Q: The target is bacterial large ribosomal subunit protein uL22: MLSVARARFLRITPRKLRVVADLVRGRTVAQAIVILDHTPKHGSAVLKKILKSAQTSAQIKDPAAKPEELRIATLTVDGGPVLKRWMPRAHGRATPIIKRTAHAVVELEKESAPEPKARIAK

The starting antibody Fv, with heavy (HC) and light (LC) chains each numbered sequentially, is: VH: QVQLVQSGSELKKPGASVKVSCKASGYTITKHLMNWVRQAPGQGLEWMGWIYASLGVLTYAQGFTGRFVFSLDTSVSTAYLQISSLKAEDTAVYYCARLVLDIDPNLNPNFYSDVWGQGTTVTVSS VL: DIQMTQSPSTLSASVGDRVTITCRASQSISSSLAWYQQKPGKAPKLLIYKASTLQSGVPSRFSGSGSGTEFTLTISSLQPDDFATYYCQQSYDFPFTFGQGTKLEIK

Modelled complex:
Amino acid sequence: MLSVARARFLRITPRKLRVVADLVRGRTVAQAIVILDHTPKHGSAVLKKILKSAQTSAQIKDPAAKPEELRIATLTVDGGPVLKRWMPRAHGRATPIIKRTAHAVVELEKESAPEPKARIAK
Amino acid sequence: QVQLVQSGSELKKPGASVKVSCKASGYTITKHLMNWVRQAPGQGLEWMGWIYASLGVLTYAQGFTGRFVFSLDTSVSTAYLQISSLKAEDTAVYYCARLVLDIDPNLNPNFYSDVWGQGTTVTVSS
Amino acid sequence: DIQMTQSPSTLSASVGDRVTITCRASQSISSSLAWYQQKPGKAPKLLIYKASTLQSGVPSRFSGSGSGTEFTLTISSLQPDDFATYYCQQSYDFPFTFGQGTKLEIK
């Protein structure tokens, strides 16, 4: 593991964030950013920002690391605290609204170029 | 109408350099990926890699990570492929192609080249 | 790298024939497969993407099917314009490899 990025208290449901997380899990950062840029979902912008943060952290440890060399080794989405809001109704009443939040963890590893099988020297 | 128009054929000696241009019209070059494909004489198609100027992302396939450089000039809507230290095995037709990304309902990305340049023949001989 | 293997390498057929070209992947690529047609001296032309979706302007006699590791391109009634070389390409993971090609010739 080269870097970790954690984002807590994201104002998006875990289900919505998992949709885009599933799309990019296990991909390189280079592929993931392009895919997310072409995905018109709220979670795409959120996840791009988290990946950028993880990439920046990876580049502090290895300044030569490129996005195409960084693979998303772990991408987890967990439920965060629930926020309760009230939607105004007629006659002074209000209906409770539950606002879910999410936490995300991204771990990047430096991808070795697929190693060609070493020729056995004789 | 979406078009990719490439520069003309090149005859080069080993050790020289070549720069192939690919001018885009009919669409915004920064909103799509551009990829390059090589076809040696009598051979099949070989994917060389891509460039996505909107995010500053480029990737080379293995085998193209040294002497091959992709670039893009958005002011003239033109992509470039530069090959340095030319070798005889670089003799091929080089295509630029617009690469489209489509994400299916099962969350699988699908990249495909919907518009192609006419190809640029690069011949490297002594 | 994901290897893409086409069969047959060369296919002879007559106008009106139904032809089938197979493309096999060395690992599952789900439905991330495209088919291209190339005539001599011309750039490739997209026929099918996402394994089975017909590109706009491509005749309906072309169809694609398959998922996972095995894919087919079918031409239901061969026309003179269909004699060309056909390539599959996977876009599941880098590098986006092509099959070696299938040359469709006049019998």

A: Every structure and effect described here comes from a computed prediction of the interface, not from measurement.

Q: The first mutant has tyrosine in place of LC Phe94, which rests against target Gln31. Is it predicted to be a poorer binder than the starting baseline?

A: No, an equivalent one, so the baseline stays. Tyrosine only grazes Gln31, and LC Asp93 loses its hydrogen bond to that residue. New contacts from HC Trp50 and Val57 to target Ala30 and Ile33 may compensate.

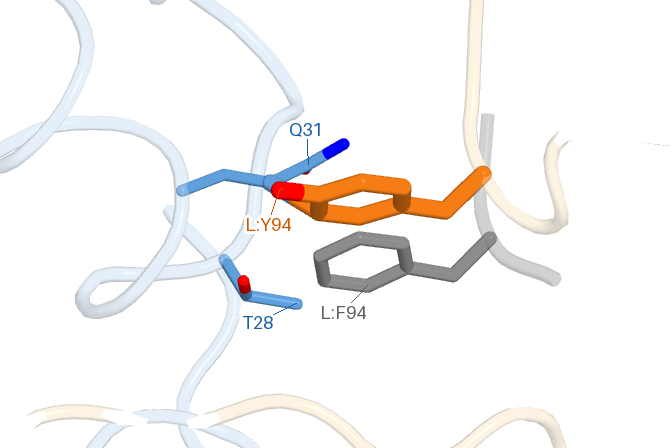
Tyrosine in place of LC Phe94 near target Thr28 and Gln31, with the old side chain gray, the new one orange and target residues blue. Only one of the repeated predictions is pictured each time, with dashes for its possible hydrogen bonds; the text follows the consensus of the predictions, so the two can differ.

Q: HC Leu101, in CDR-H3, lies against target Val34, Ile35 and His38. Is the binder improved by serine in its place?

A: It appears not; predicted binding worsens sharply. No reliable pose emerges, but serine is probably too small and polar to cover this largely hydrophobic stretch of helix.

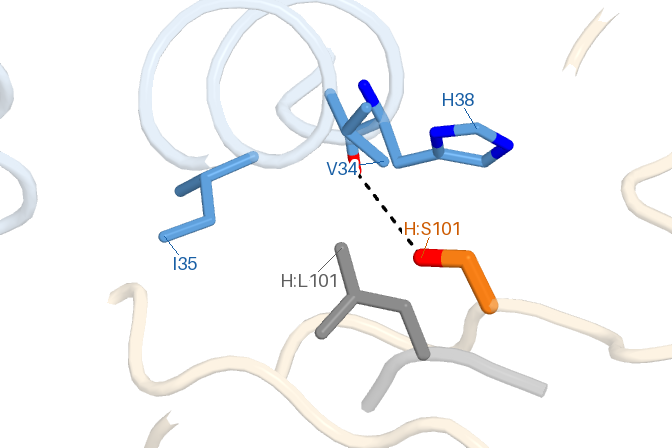
Serine in place of HC Leu101, with target Val34, Ile35 and His38.

Q: HC Tyr52, in CDR-H2, contacts target Val34, Asp37 and His38 and hydrogen-bonds to Asp37. What's the verdict on valine in its place?

A: Unfavorable: much weaker predicted binding. The complex cannot be placed with confidence. Valine has neither the ring's reach nor the hydroxyl, so it presumably sacrifices both packing and the hydrogen bond.

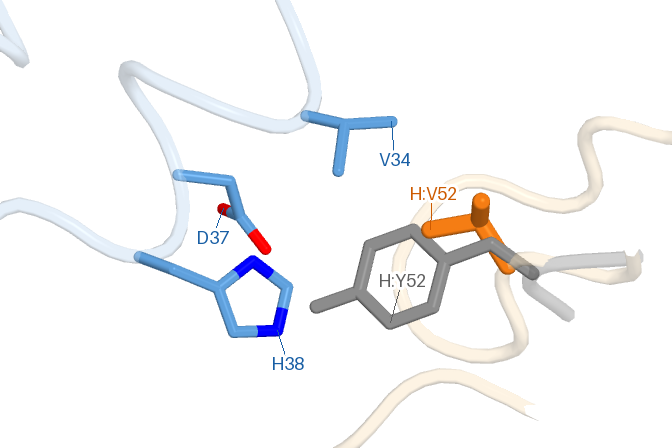
Valine in place of HC Tyr52, with target Val34, Asp37 and His38.

Q: HC Ser54 just brushes target Asp37. With lysine in its place, is binding up, down or flat?

A: Up, in the prediction, and this becomes the baseline. Lysine lies against Asp37 and forms a salt bridge with it. A long, positive side chain reaching that carboxylate likely explains the gain, even though HC Ile103 loses contact with target Leu23.

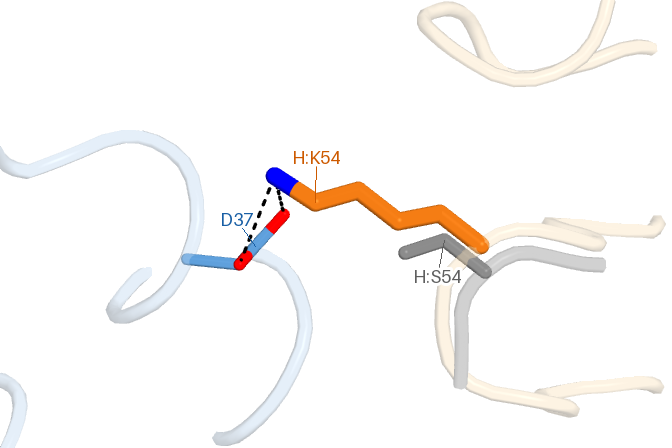
Lysine in place of HC Ser54, with target Asp37.

Q: Next come leucine in place of HC Tyr52 and tyrosine in place of LC Phe96. Tyr52 meets target Val34, Asp37 and His38, while Phe96 skims target Gln31. Is this mutant a stronger binder than the baseline?

A: No, it is predicted to be far weaker, with no dependable pose. The mutations are not separated, though the earlier valine result makes losing Tyr52 a plausible cause.

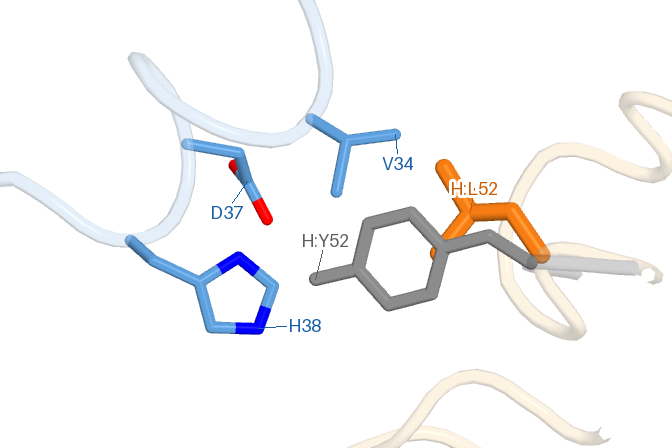
Leucine in place of HC Tyr52, overlaid on the baseline's pose, with target Val34, Asp37 and His38.

Q: Another mutant pairs serine in place of HC Leu55, which contacts target Ile33 and Asp37, with tyrosine in place of LC Phe94, which contacts target Gln31. Is it a poorer binder?

A: No, it is predicted to bind better, and both mutations join the baseline. Ser55 hardly reaches Ile33, while Tyr94 stays against Gln31. HC Lys54 keeps its salt bridge but loses its packing on Asp37 and nears the like-charged target Lys48. Also gone are HC Gln62's contact with target Pro114 and LC Tyr92's backbone hydrogen bond to target Arg27.

These changes do not explain the gain. Tyrosine alone is neutral in the starting design, which hints at the serine, but that background differs.

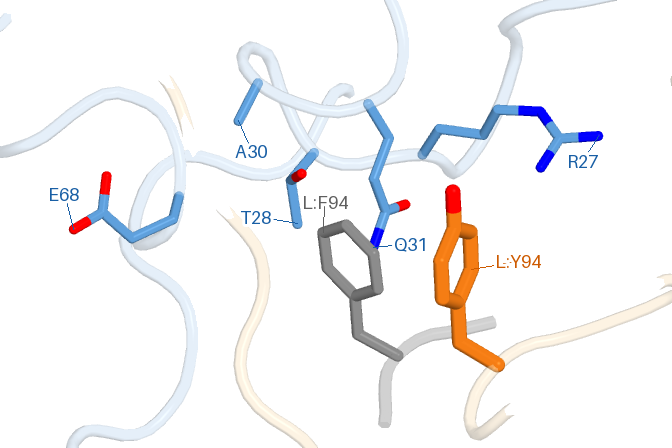
Tyrosine in place of LC Phe94, with target Arg27, Thr28, Ala30, Gln31 and Glu68.

Q: HC Leu101 touches target Val34 and His38, and HC Leu107 touches target Val19, Leu23 and Lys41. Is the binder improved by glutamate in place of Leu101 plus valine in place of Leu107?

A: It appears not; computed binding falls steeply, and the pose is uncertain. Burying a charge against Val34 could be costly, consistent with the serine result at 101, but the shorter side chain at 107 may contribute.

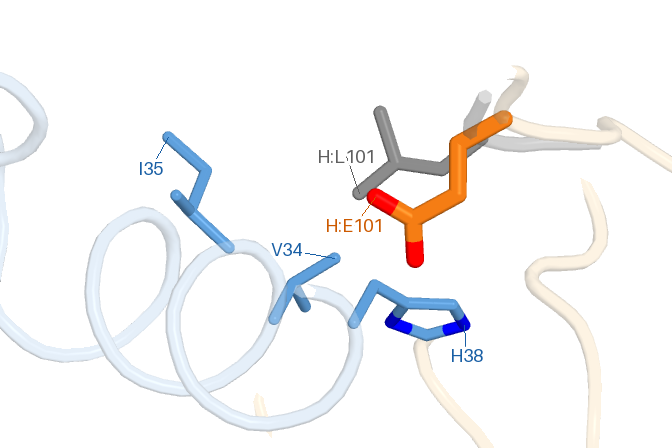
Glutamate in place of HC Leu101, overlaid on the baseline's pose, with target Val34, Ile35 and His38.

Q: HC Tyr52 still lies across target Val34, Asp37 and His38, with its hydrogen bond intact. What's the verdict on valine in its place in this baseline?

A: Unfavorable: far weaker predicted binding, again without a trustworthy pose. The mutations adopted nearby apparently cannot make up for the tyrosine.

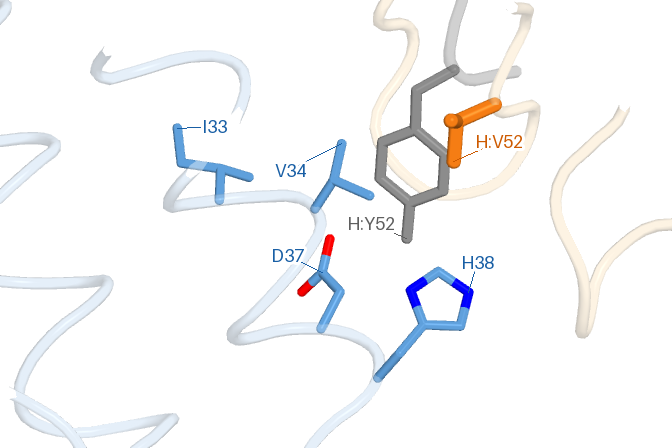
Valine in place of HC Tyr52, with target Ile33, Val34, Asp37 and His38.

Q: LC Ser32, in CDR-L1, has no consistent contact with the target. Up, down or flat with alanine in its place?

A: Predicted binding is flat, and serine stays. The pose shifts, but alanine finds no steady partner either, so the position probably lies outside the interface.

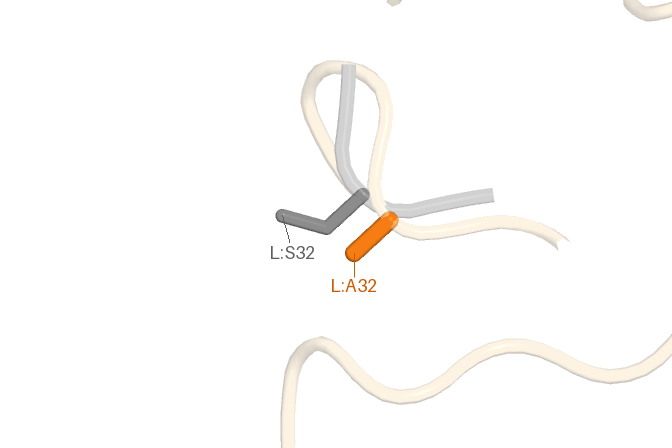
Alanine in place of LC Ser32, with no target residue close enough to draw.

Q: LC Tyr94 leans on target Gln31. Does aspartate in its place make a stronger binder?

A: No, an equivalent one by prediction, so tyrosine remains. Aspartate hydrogen-bonds to Gln31, the pose moves, and HC Trp50 gains contact with target Ala30. Glutamine's amide seems to accept either a ring against it or a polar partner.

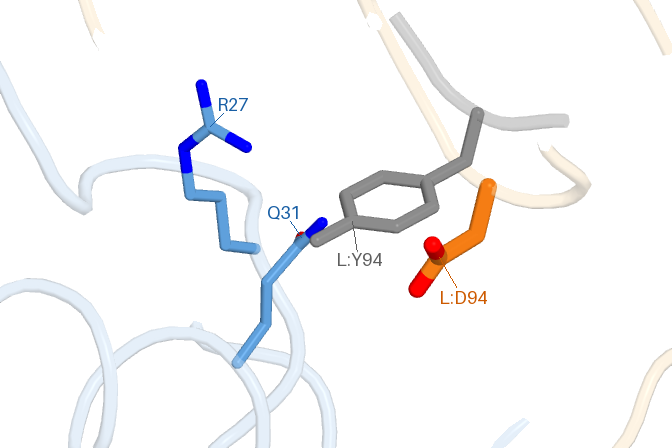
Aspartate in place of LC Tyr94, with target Arg27 and Gln31.

Q: Now take phenylalanine in place of HC Leu33 and glutamine in place of HC Tyr52. Both original residues touch target Val34, and Tyr52 also engages target Asp37 and His38. Is this mutant a poorer binder?

A: Yes, it is predicted to be much poorer, and its pose is unresolved. Glutamine can hydrogen-bond but lacks a broad ring, while phenylalanine might crowd Val34. Either or both could be responsible.

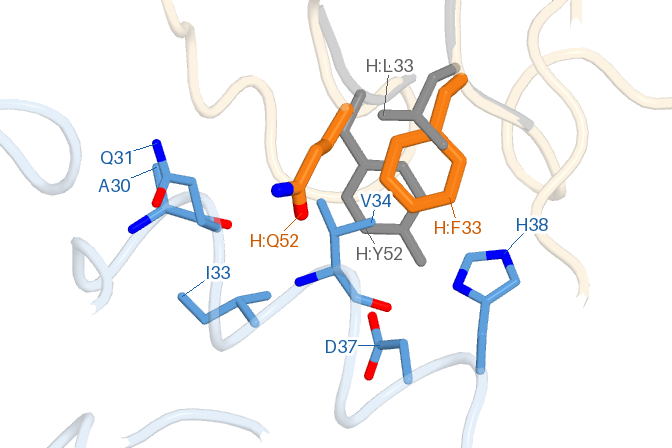
Glutamine in place of HC Tyr52 and phenylalanine in place of HC Leu33, overlaid on the baseline's pose, with target residues including Val34, Asp37 and His38.

Q: Is the binder improved by valine in place of HC Ser55, which grazes target Ile33?

A: It appears not; predicted binding worsens. Valine also only grazes Ile33, HC Trp50 picks up target Ala30, and HC Lys54 is no longer close to target Lys48. None of that accounts for the drop. Since designs with leucine or valine here both trail those with serine, a small polar residue may suit this loop position.

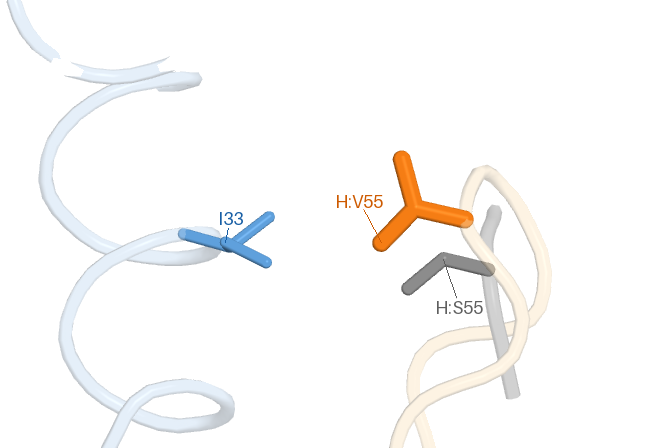
Valine in place of HC Ser55, with target Ile33.

Q: What's the verdict on alanine in place of HC Ile103, which sits against target His38?

A: Unfavorable: much weaker modelled binding. Alanine still meets His38, but other CDR-H3 contacts change hands: HC Leu107 releases target Leu23 and Lys41, which go to HC Pro109 and Pro105, respectively. Isoleucine's bulk may be needed to fill the space beside His38 and brace the loop.

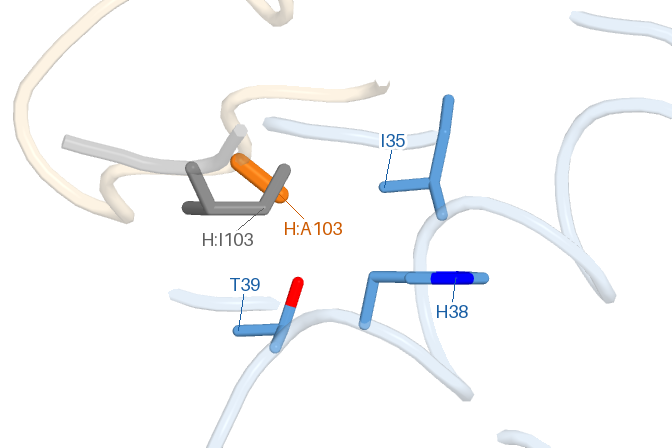
Alanine in place of HC Ile103, with target Ile35, His38 and Thr39.

Q: HC Pro109 makes only glancing contact with target Arg27. Up, down or flat with leucine in its place?

A: Predicted binding is up, making this the baseline. The pose adjusts, leucine settles against target Ile35, and HC Ile103 gains target Thr39. Added hydrophobic packing is the likely reason, though removing proline may also free the backbone.

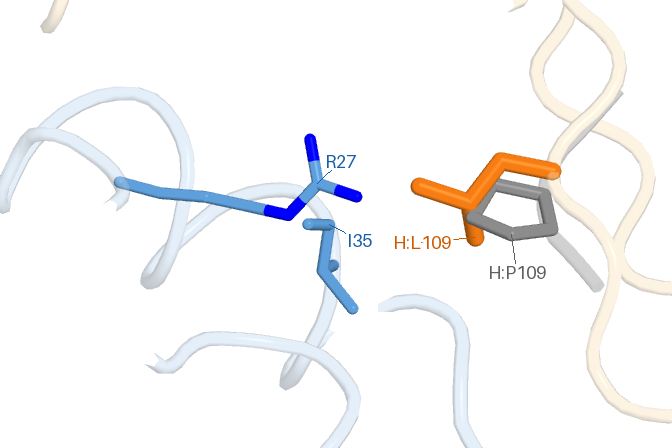
Leucine in place of HC Pro109, with target Arg27 and Ile35.

Q: LC Ser30 has no lasting contact with the target. Does tyrosine in its place give a stronger binder?

A: No, computed binding is equivalent, and the baseline holds. The pose shifts, yet even this large ring makes no stable contact, suggesting that it is too far from the target.

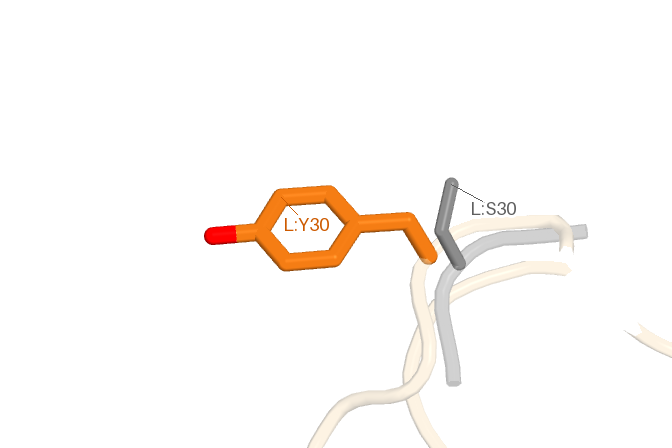
Tyrosine in place of LC Ser30, with no target residue near enough to show.

Q: HC Leu107 rests on target Leu23 and Lys41. Is the mutant with glycine in its place a poorer binder?

A: No, it is predicted to be equivalent, and leucine is kept. In a shifted pose, glycine scarcely meets Leu23, and HC Ile103 loses target Thr39. These contacts seem to add little, or extra flexibility offsets their loss.

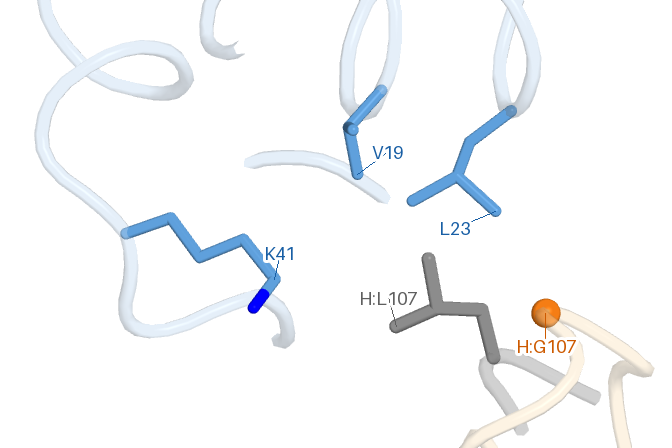
Glycine in place of HC Leu107, with target Val19, Leu23 and Lys41.

Q: Which design comes out best overall?

A: The one with lysine in place of HC Ser54, serine in place of HC Leu55, leucine in place of HC Pro109 and tyrosine in place of LC Phe94. It is predicted to bind far better than the start, with a confidently modelled interface.

Its sequence is: VH: QVQLVQSGSELKKPGASVKVSCKASGYTITKHLMNWVRQAPGQGLEWMGWIYAKSGVLTYAQGFTGRFVFSLDTSVSTAYLQISSLKAEDTAVYYCARLVLDIDPNLNLNFYSDVWGQGTTVTVSS VL: DIQMTQSPSTLSASVGDRVTITCRASQSISSSLAWYQQKPGKAPKLLIYKASTLQSGVPSRFSGSGSGTEFTLTISSLQPDDFATYYCQQSYDYPFTFGQGTKLEIK

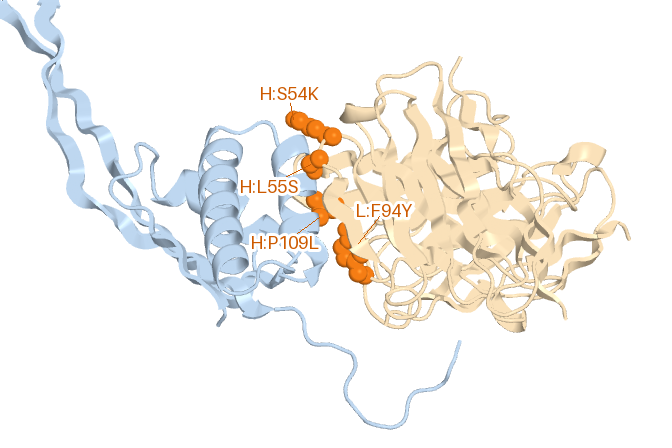
The whole final complex, with the target pale blue, the binder pale orange and side chains that differ from the start as orange spheres.

Q: What does this target want from a binder?

A: The predictions favor heavy-chain coverage of the target helix bearing Val34, Ile35, Asp37 and His38. That means tyrosine at HC 52 for packing and a hydrogen bond, and bulky aliphatic side chains at HC 101, 103 and 109. They also favor lysine at HC 54 to pair with target Asp37 and, less certainly, a small polar residue at HC 55.

There is latitude at HC 107 and LC 30 and 32, and LC 94 accepts an aromatic ring or aspartate beside target Gln31. The changes to avoid, by these predictions, are replacing HC Tyr52, making HC 101 polar, shrinking HC Ile103 and putting valine at HC 55.